# Shaping a minibinder against RsfS

The target is ribosomal silencing factor RsfS, from Bacillota.

Target sequence: MQELSVAKALLASGAAEEKKARDIVVLDLRDISTITDFFVLATGTSRPHLKAIMDAIEERLEESGHRLLHKEGTETSGWILLDYGDVIVHIFGEQEREYYDIERLWRDGKVLTT

Starting minibinder: PTREGYIEPNRGHARVLLRRAGASPERIEELLRRRDEIVATAPDEELRDVIFEAIQEAIEEALQ

Modelled complex:
Amino acid sequence: MQELSVAKALLASGAAEEKKARDIVVLDLRDISTITDFFVLATGTSRPHLKAIMDAIEERLEESGHRLLHKEGTETSGWILLDYGDVIVHIFGEQEREYYDIERLWRDGKVLTT
Amino acid sequence: PTREGYIEPNRGHARVLLRRAGASPERIEELLRRRDEIVATAPDEELRDVIFEAIQEAIEEALQ
């Protein structure tokens, strides 16, 4: 199961990379949180770019048999969340990536252990 | 970007994280309501930090 969540996170980050998303980060939460195993963060530079990143990740994970459990936001909202259970994908616009700074909240994965 | 433009998307995302933390629908709405009260009184220059601290606190509480 740990191998599957790592592979799922890498599939998501790989799809984002293929669409040239910026600031791609995989945060390992396994030792510090029970909410999920990984966050995958990516940034798009325009609404069409955000949509392209989102669509590519959804397609890649579906092709590999991974079901989307919940989705929040759209390319127009500037923060898209894709819940795959043991992997949660966050796709931000440039301004939203800096403003929400969700990586800061989870950077060392210490939020839920402190 | 307006204050509400940053607050509203964050609320929906917090709901997802709270559900992952195992909170019931009723508890999620209570925790979000408490978050809303905290955020509503925050100065604009502190808004981002207050929002994230409120979300972190809600998640920690949901995991207890």

All structures and binding outcomes here are computed, not measured.

## Helices 1 and 3 against the target's aromatic residues

The first candidate combines Pro9→Gly in helix 1 with Phe52→Tyr in helix 3, and is predicted to improve binding. The starting design has no reliable placement, but now Tyr52 rests on target Leu105 and Gly9 grazes target Trp79 and Tyr100. Removing proline may relax the helix, though either replacement could be responsible. This becomes the parent sequence, the base for further changes.

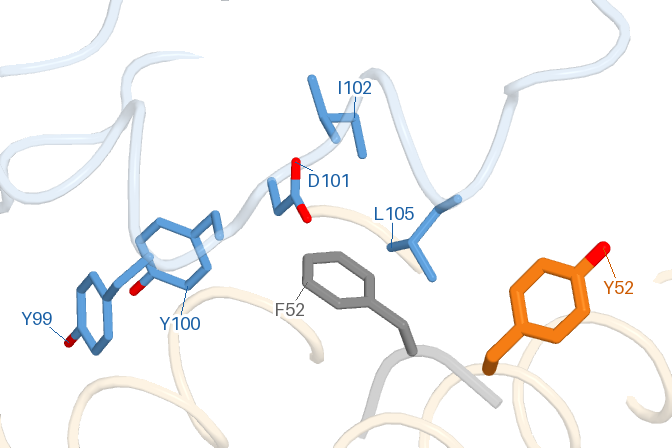
Phe52→Tyr, with the old side chain gray, the new one orange, and target residues including Tyr100, Ile102 and Leu105 blue. The close-ups each come from a single predicted structure, whose polar contacts are dashed; the text goes by what most predictions agree on, which may be fewer bonds.

Together, Tyr6→Asn, Arg48→Ala and Leu63→Phe rank worse. In the parent, Tyr6 lies against target Tyr99 and Tyr100, Arg48 hydrogen-bonds to their backbones, and Leu63 meets target Ile35. With all three changed, the model cannot place the binder confidently.

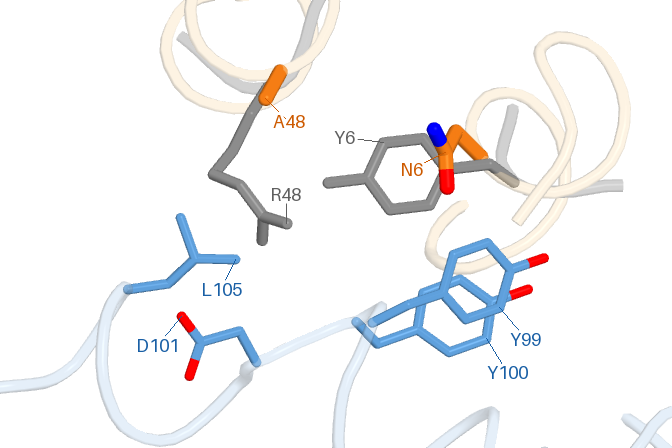
Arg48→Ala and Tyr6→Asn, overlaid on the parent's pose beside target Tyr99, Tyr100, Asp101 and Leu105.

## Along helix 1

Arg20→Ala is predicted to impair binding. Arginine reaches target Ile35, Asp83 and Gly85, hydrogen-bonding to the Gly85 backbone. Alanine's methyl group can do none of this, which may be why the binder's position becomes uncertain.

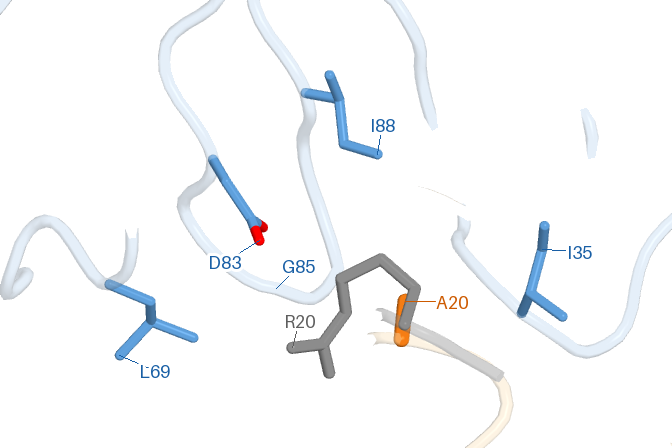
Arg20→Ala near target Ile35, Asp83 and Gly85.

With Tyr6→Trp and Leu17→Met, predicted binding is essentially unchanged. Trp6 covers the same target tyrosines, while Met17 keeps leucine's contacts with target Ile35, Phe39 and Trp106 and adds Ile88. Salt bridges appear elsewhere, but binder Arg48 loses its hydrogen bond to target Tyr100. The pair seems tolerated, but is not kept.

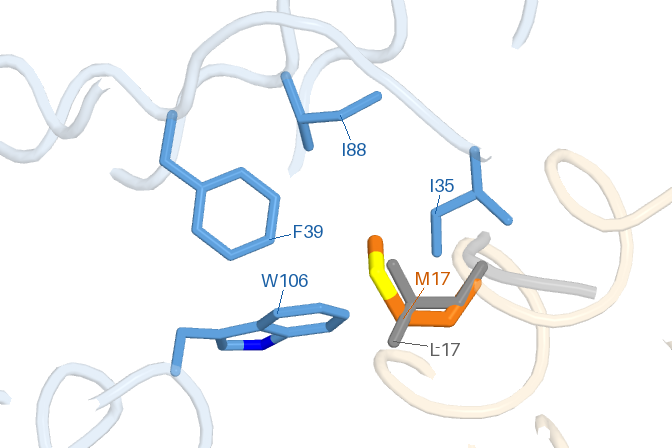
Leu17→Met among target Ile35, Phe39, Ile88 and Trp106.

The Arg19→His candidate is predicted to bind more weakly. Arginine forms a salt bridge with target Asp83, lies along Leu69 and His70, and hydrogen-bonds to the Leu69 backbone. Histidine, shorter and mostly uncharged, only brushes Asp83, suggesting that reach and charge matter here.

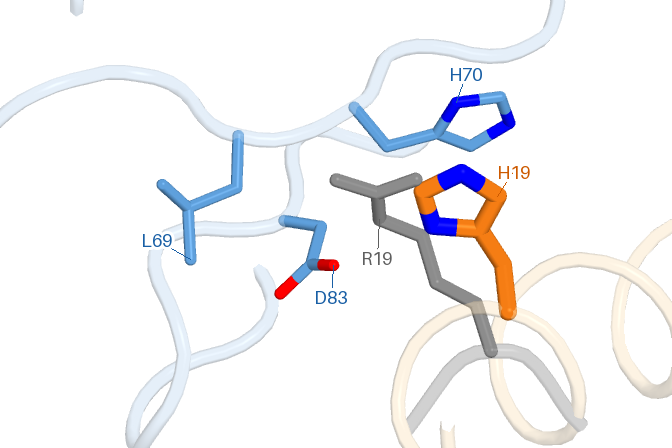
Arg19→His beside target Leu69, His70 and Asp83.

Ala21→Trp ranks far worse. Alanine sits just within reach of target Ile35, and with tryptophan no dependable complex emerges. There is probably too little room for an indole ring, so a light contact need not mean free space.

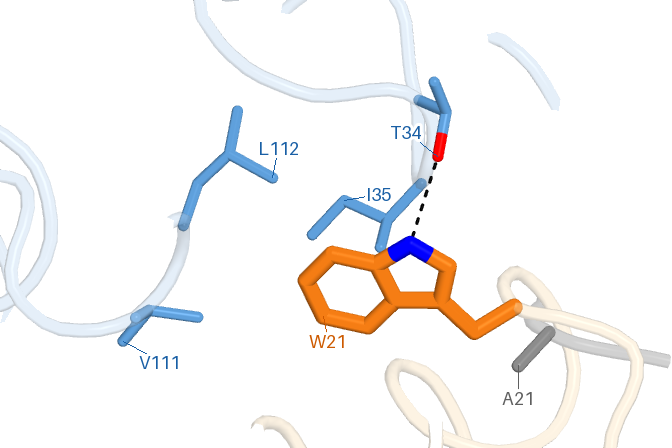
Ala21→Trp near target Thr34, Ile35, Val111 and Leu112.

Predicted binding is improved by Tyr6→Met. Methionine keeps the contacts with target Tyr99 and Tyr100. On helix 3, Tyr52 takes over from Arg48 in hydrogen-bonding to the target's Tyr100 backbone and also reaches Ile102, while binder Ile59 meets target Ile35. A flexible side chain may let the helices settle more comfortably than a rigid ring does. Met6 joins the parent sequence.

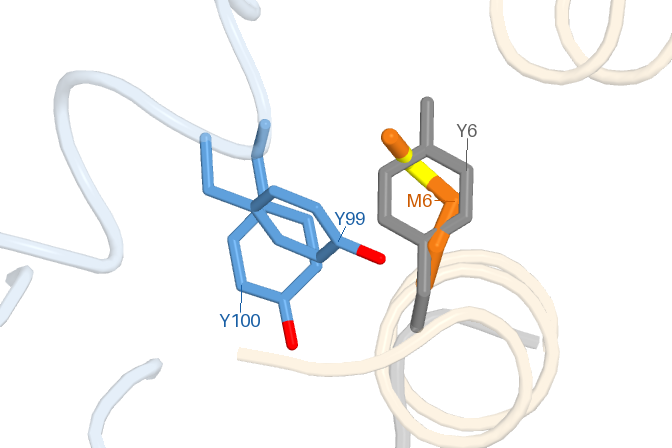
Tyr6→Met against target Tyr99 and Tyr100.

## The polar rim and the N-terminus

Arg19→Gln makes the design far less likely to bind, by the model. Neutral glutamine loses the salt bridge to target Asp83 and the packing against Leu69 and His70, and finds no lasting partner. The distant backbone hydrogen bonds from binder Thr2 and Gly5 to the target tyrosines also disappear, so the disturbance seems to spread.

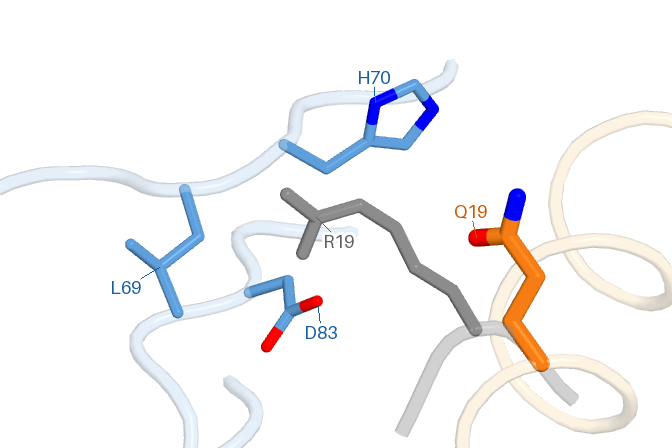
Arg19→Gln beside target Leu69, His70 and Asp83.

Combining Pro1→Tyr, Arg15→Thr and Arg19→Asn reduces predicted binding. At the N-terminus, Tyr1 retains proline's contacts with target Gln95 and Tyr99, adds Glu96 and hydrogen-bonds to Gln95. However, Thr15 and Asn19 give up the salt bridges to target Glu72 and Asp83, a plausible cost that this combination cannot isolate.

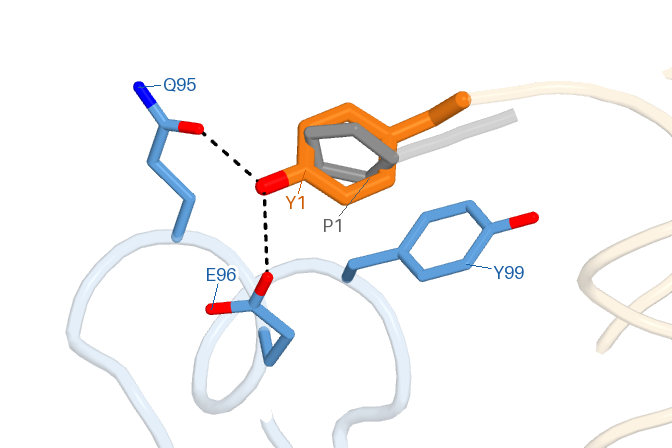
Pro1→Tyr beside target Gln95, Glu96 and Tyr99.

## Around target Ile35 and Leu105

A candidate with Arg20→Leu and Tyr52→Leu ranks worse. Neither leucine can supply the old side-chain hydrogen bonds to the target backbone, from Arg20 to Ile35 and Gly85 and from Tyr52 to Tyr100. The binder docks differently, with Leu20 against target Thr36, Phe39 and Ile88, and Leu52 against target Tyr99 and Tyr100.

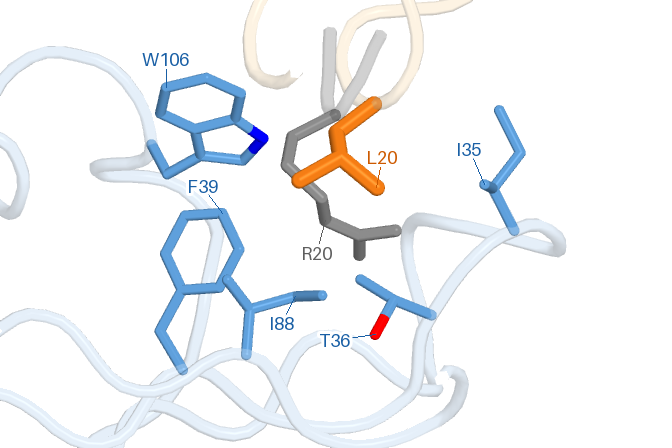
Arg20→Leu near target Thr36, Phe39 and Ile88, with the parent overlaid on the new pose.

Tyr52→Phe, which restores the starting residue, is predicted to impair binding. The ring still meets target Leu105, but loses the Ile102 contact and the hydrogen bond to the Tyr100 backbone. Since only a hydroxyl is removed, that group appears useful in this parent.

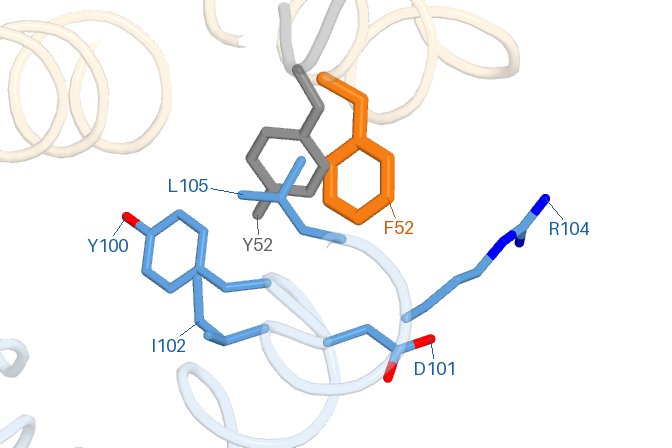
Tyr52→Phe near target Tyr100, Ile102 and Leu105.

Pairing Gly12→Ala in helix 1 with Gln56→His in helix 3 ranks worse. Neither residue at 56 engages the target consistently. Gly12 skims target Glu72 and Leu81, whereas Ala12 skims only Glu72. The cost may be indirect: binder Arg15 loses its salt bridge to Glu72, and binder His13 and Tyr52 part from target His90 and Ile102, respectively.

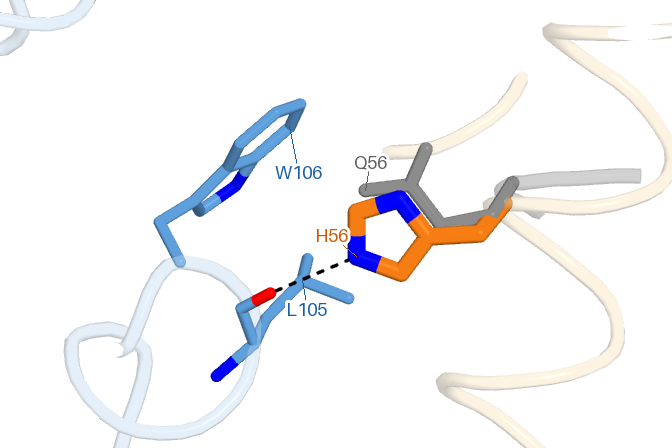
Gln56→His near target Leu105 and Trp106.

## The target's strands and flanking surfaces

With Pro1→Tyr and Gly12→Ala, predicted binding is reduced. Tyr1 again adds a hydrogen bond to target Gln95 and contact with Glu96, and Ala12 now sits against target Glu72. Yet binder Arg15 again loses its salt bridge, and His13 its contact with target His90. Local gains evidently do not guarantee a better interface.

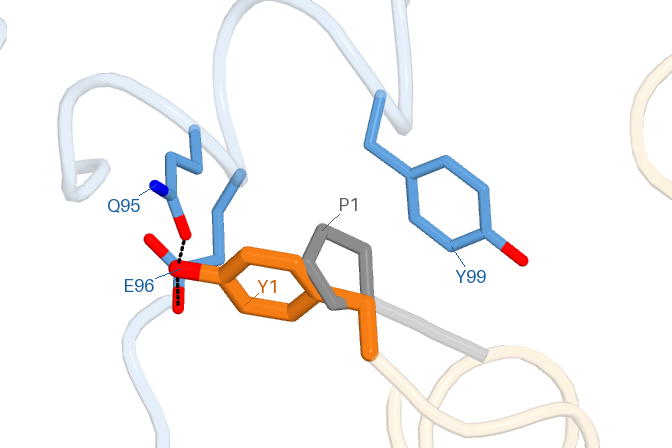
Pro1→Tyr with target Gln95, Glu96 and Tyr99.

The candidate carrying Arg20→Lys and Arg48→Glu is predicted to bind more weakly. Lys20 keeps the hydrogen bond to target Gly85 and gains a salt bridge to Asp83, but drops the bond to Ile35. Arg48 lies near the positive target Arg104, so reversing its charge might look attractive. Glu48, however, finds no stable partner and forfeits the hydrogen bond to target Tyr99. The binder shifts, shedding N-terminal contacts.

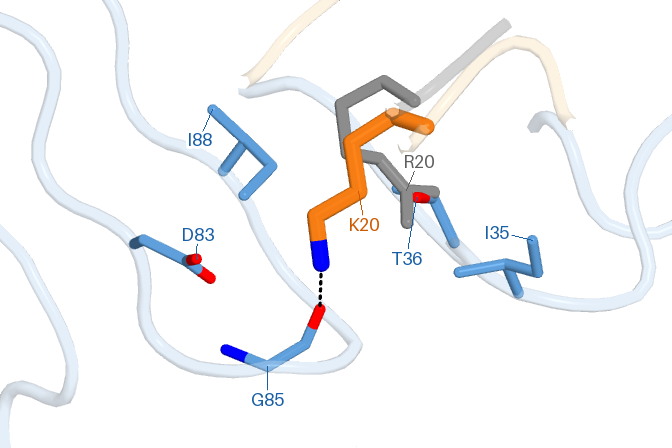
Arg20→Lys near target Ile35, Asp83 and Gly85, with the parent overlaid on the new pose.

On its own, Arg20→Leu ranks worse. Leucine again trades the hydrogen bonds to target Ile35 and Gly85 for packing against Thr36, Phe39 and Ile88 in a different binding arrangement. This suggests that arginine's directional bonds help hold the helix in place.

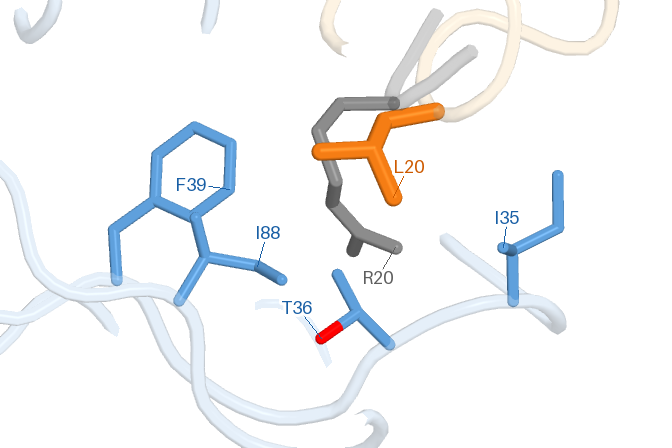
Arg20→Leu beside target Ile35, Thr36, Phe39 and Ile88, with the parent superimposed on the new pose.

With Gly12→Ala, Val16→Ile and Ile59→Leu, the design is predicted to bind far more tightly. Val16 touches target Asp83 and Ile88, and isoleucine's extra carbon extends that patch to His70 and Leu81. Ala12 rests on target Glu72, and Leu59 keeps helix 3 against target Ile35. Binder His13 exchanges target Trp79 for Phe39, while Thr2 and Gly5 lose their backbone hydrogen bonds. Fuller packing across the strands is a reasonable explanation, but no replacement is tested alone, and Ala12 also appears in candidates that rank worse. All three enter the parent sequence.

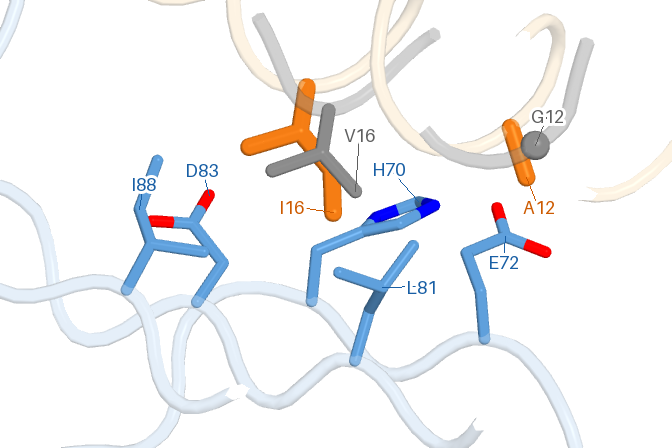
Val16→Ile and Gly12→Ala against target His70, Glu72, Leu81, Asp83 and Ile88.

Gln56→Arg is predicted to impair binding severely. Glutamine only grazes target Trp106, while arginine lies against Leu105. Contacts rearrange elsewhere, with binder His13 leaving target Trp106 and Pro1 leaving target Glu96 and Tyr100, but others form. These changes do not clearly explain so large a drop.

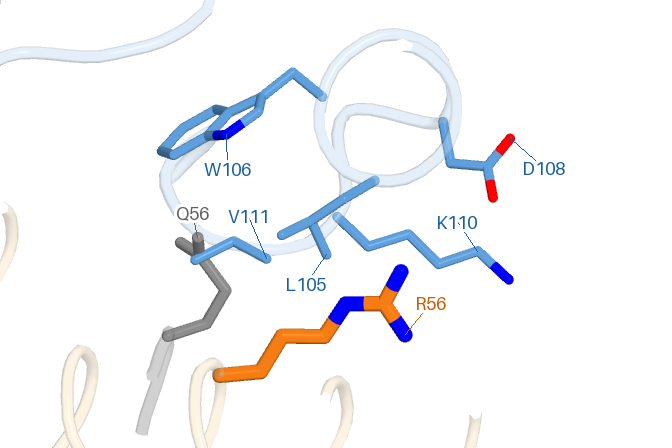
Gln56→Arg near target Leu105, Trp106, Asp108 and Lys110.

## The assembled interface

The best design carries Tyr6→Met, Pro9→Gly, Gly12→Ala, Val16→Ile, Phe52→Tyr and Ile59→Leu. It ranks far better than the start and has a confidently modelled interface.

Final sequence: PTREGMIEGNRAHARILLRRAGASPERIEELLRRRDEIVATAPDEELRDVIYEAIQEALEEALQ

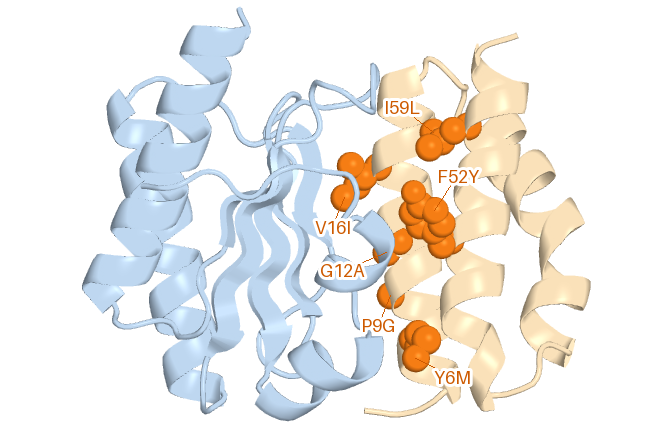
The final complex, with the target pale blue, the binder pale orange and side chains that differ from the start as orange spheres.

The predictions favor moderately sized hydrophobic side chains on the binder: Met6 on target Tyr99 and Tyr100, Ile16 on the strands around Leu81 and Ile88, and Leu17, Leu59 and Leu63 around target Ile35. Binder His13, never varied, nestles among target Phe39, Leu81, His90 and Trp106.

They also favor polar groups that reach the target backbone. Binder Arg20 bonds to target Ile35 and Gly85, and Arg48 to target Tyr99, while neighboring Asp49 pairs with target Arg104. Tyrosine is preferred at binder position 52 and arginine at 19, although the final model shows Tyr52 only packing against target Leu105 and Trp106, and no persistent contact for Arg19.

The predictions argue against shortening or neutralizing binder Arg19 and Arg20, adding a bulky ring at 21, or placing arginine at 56, even when the new side chain makes contacts of its own.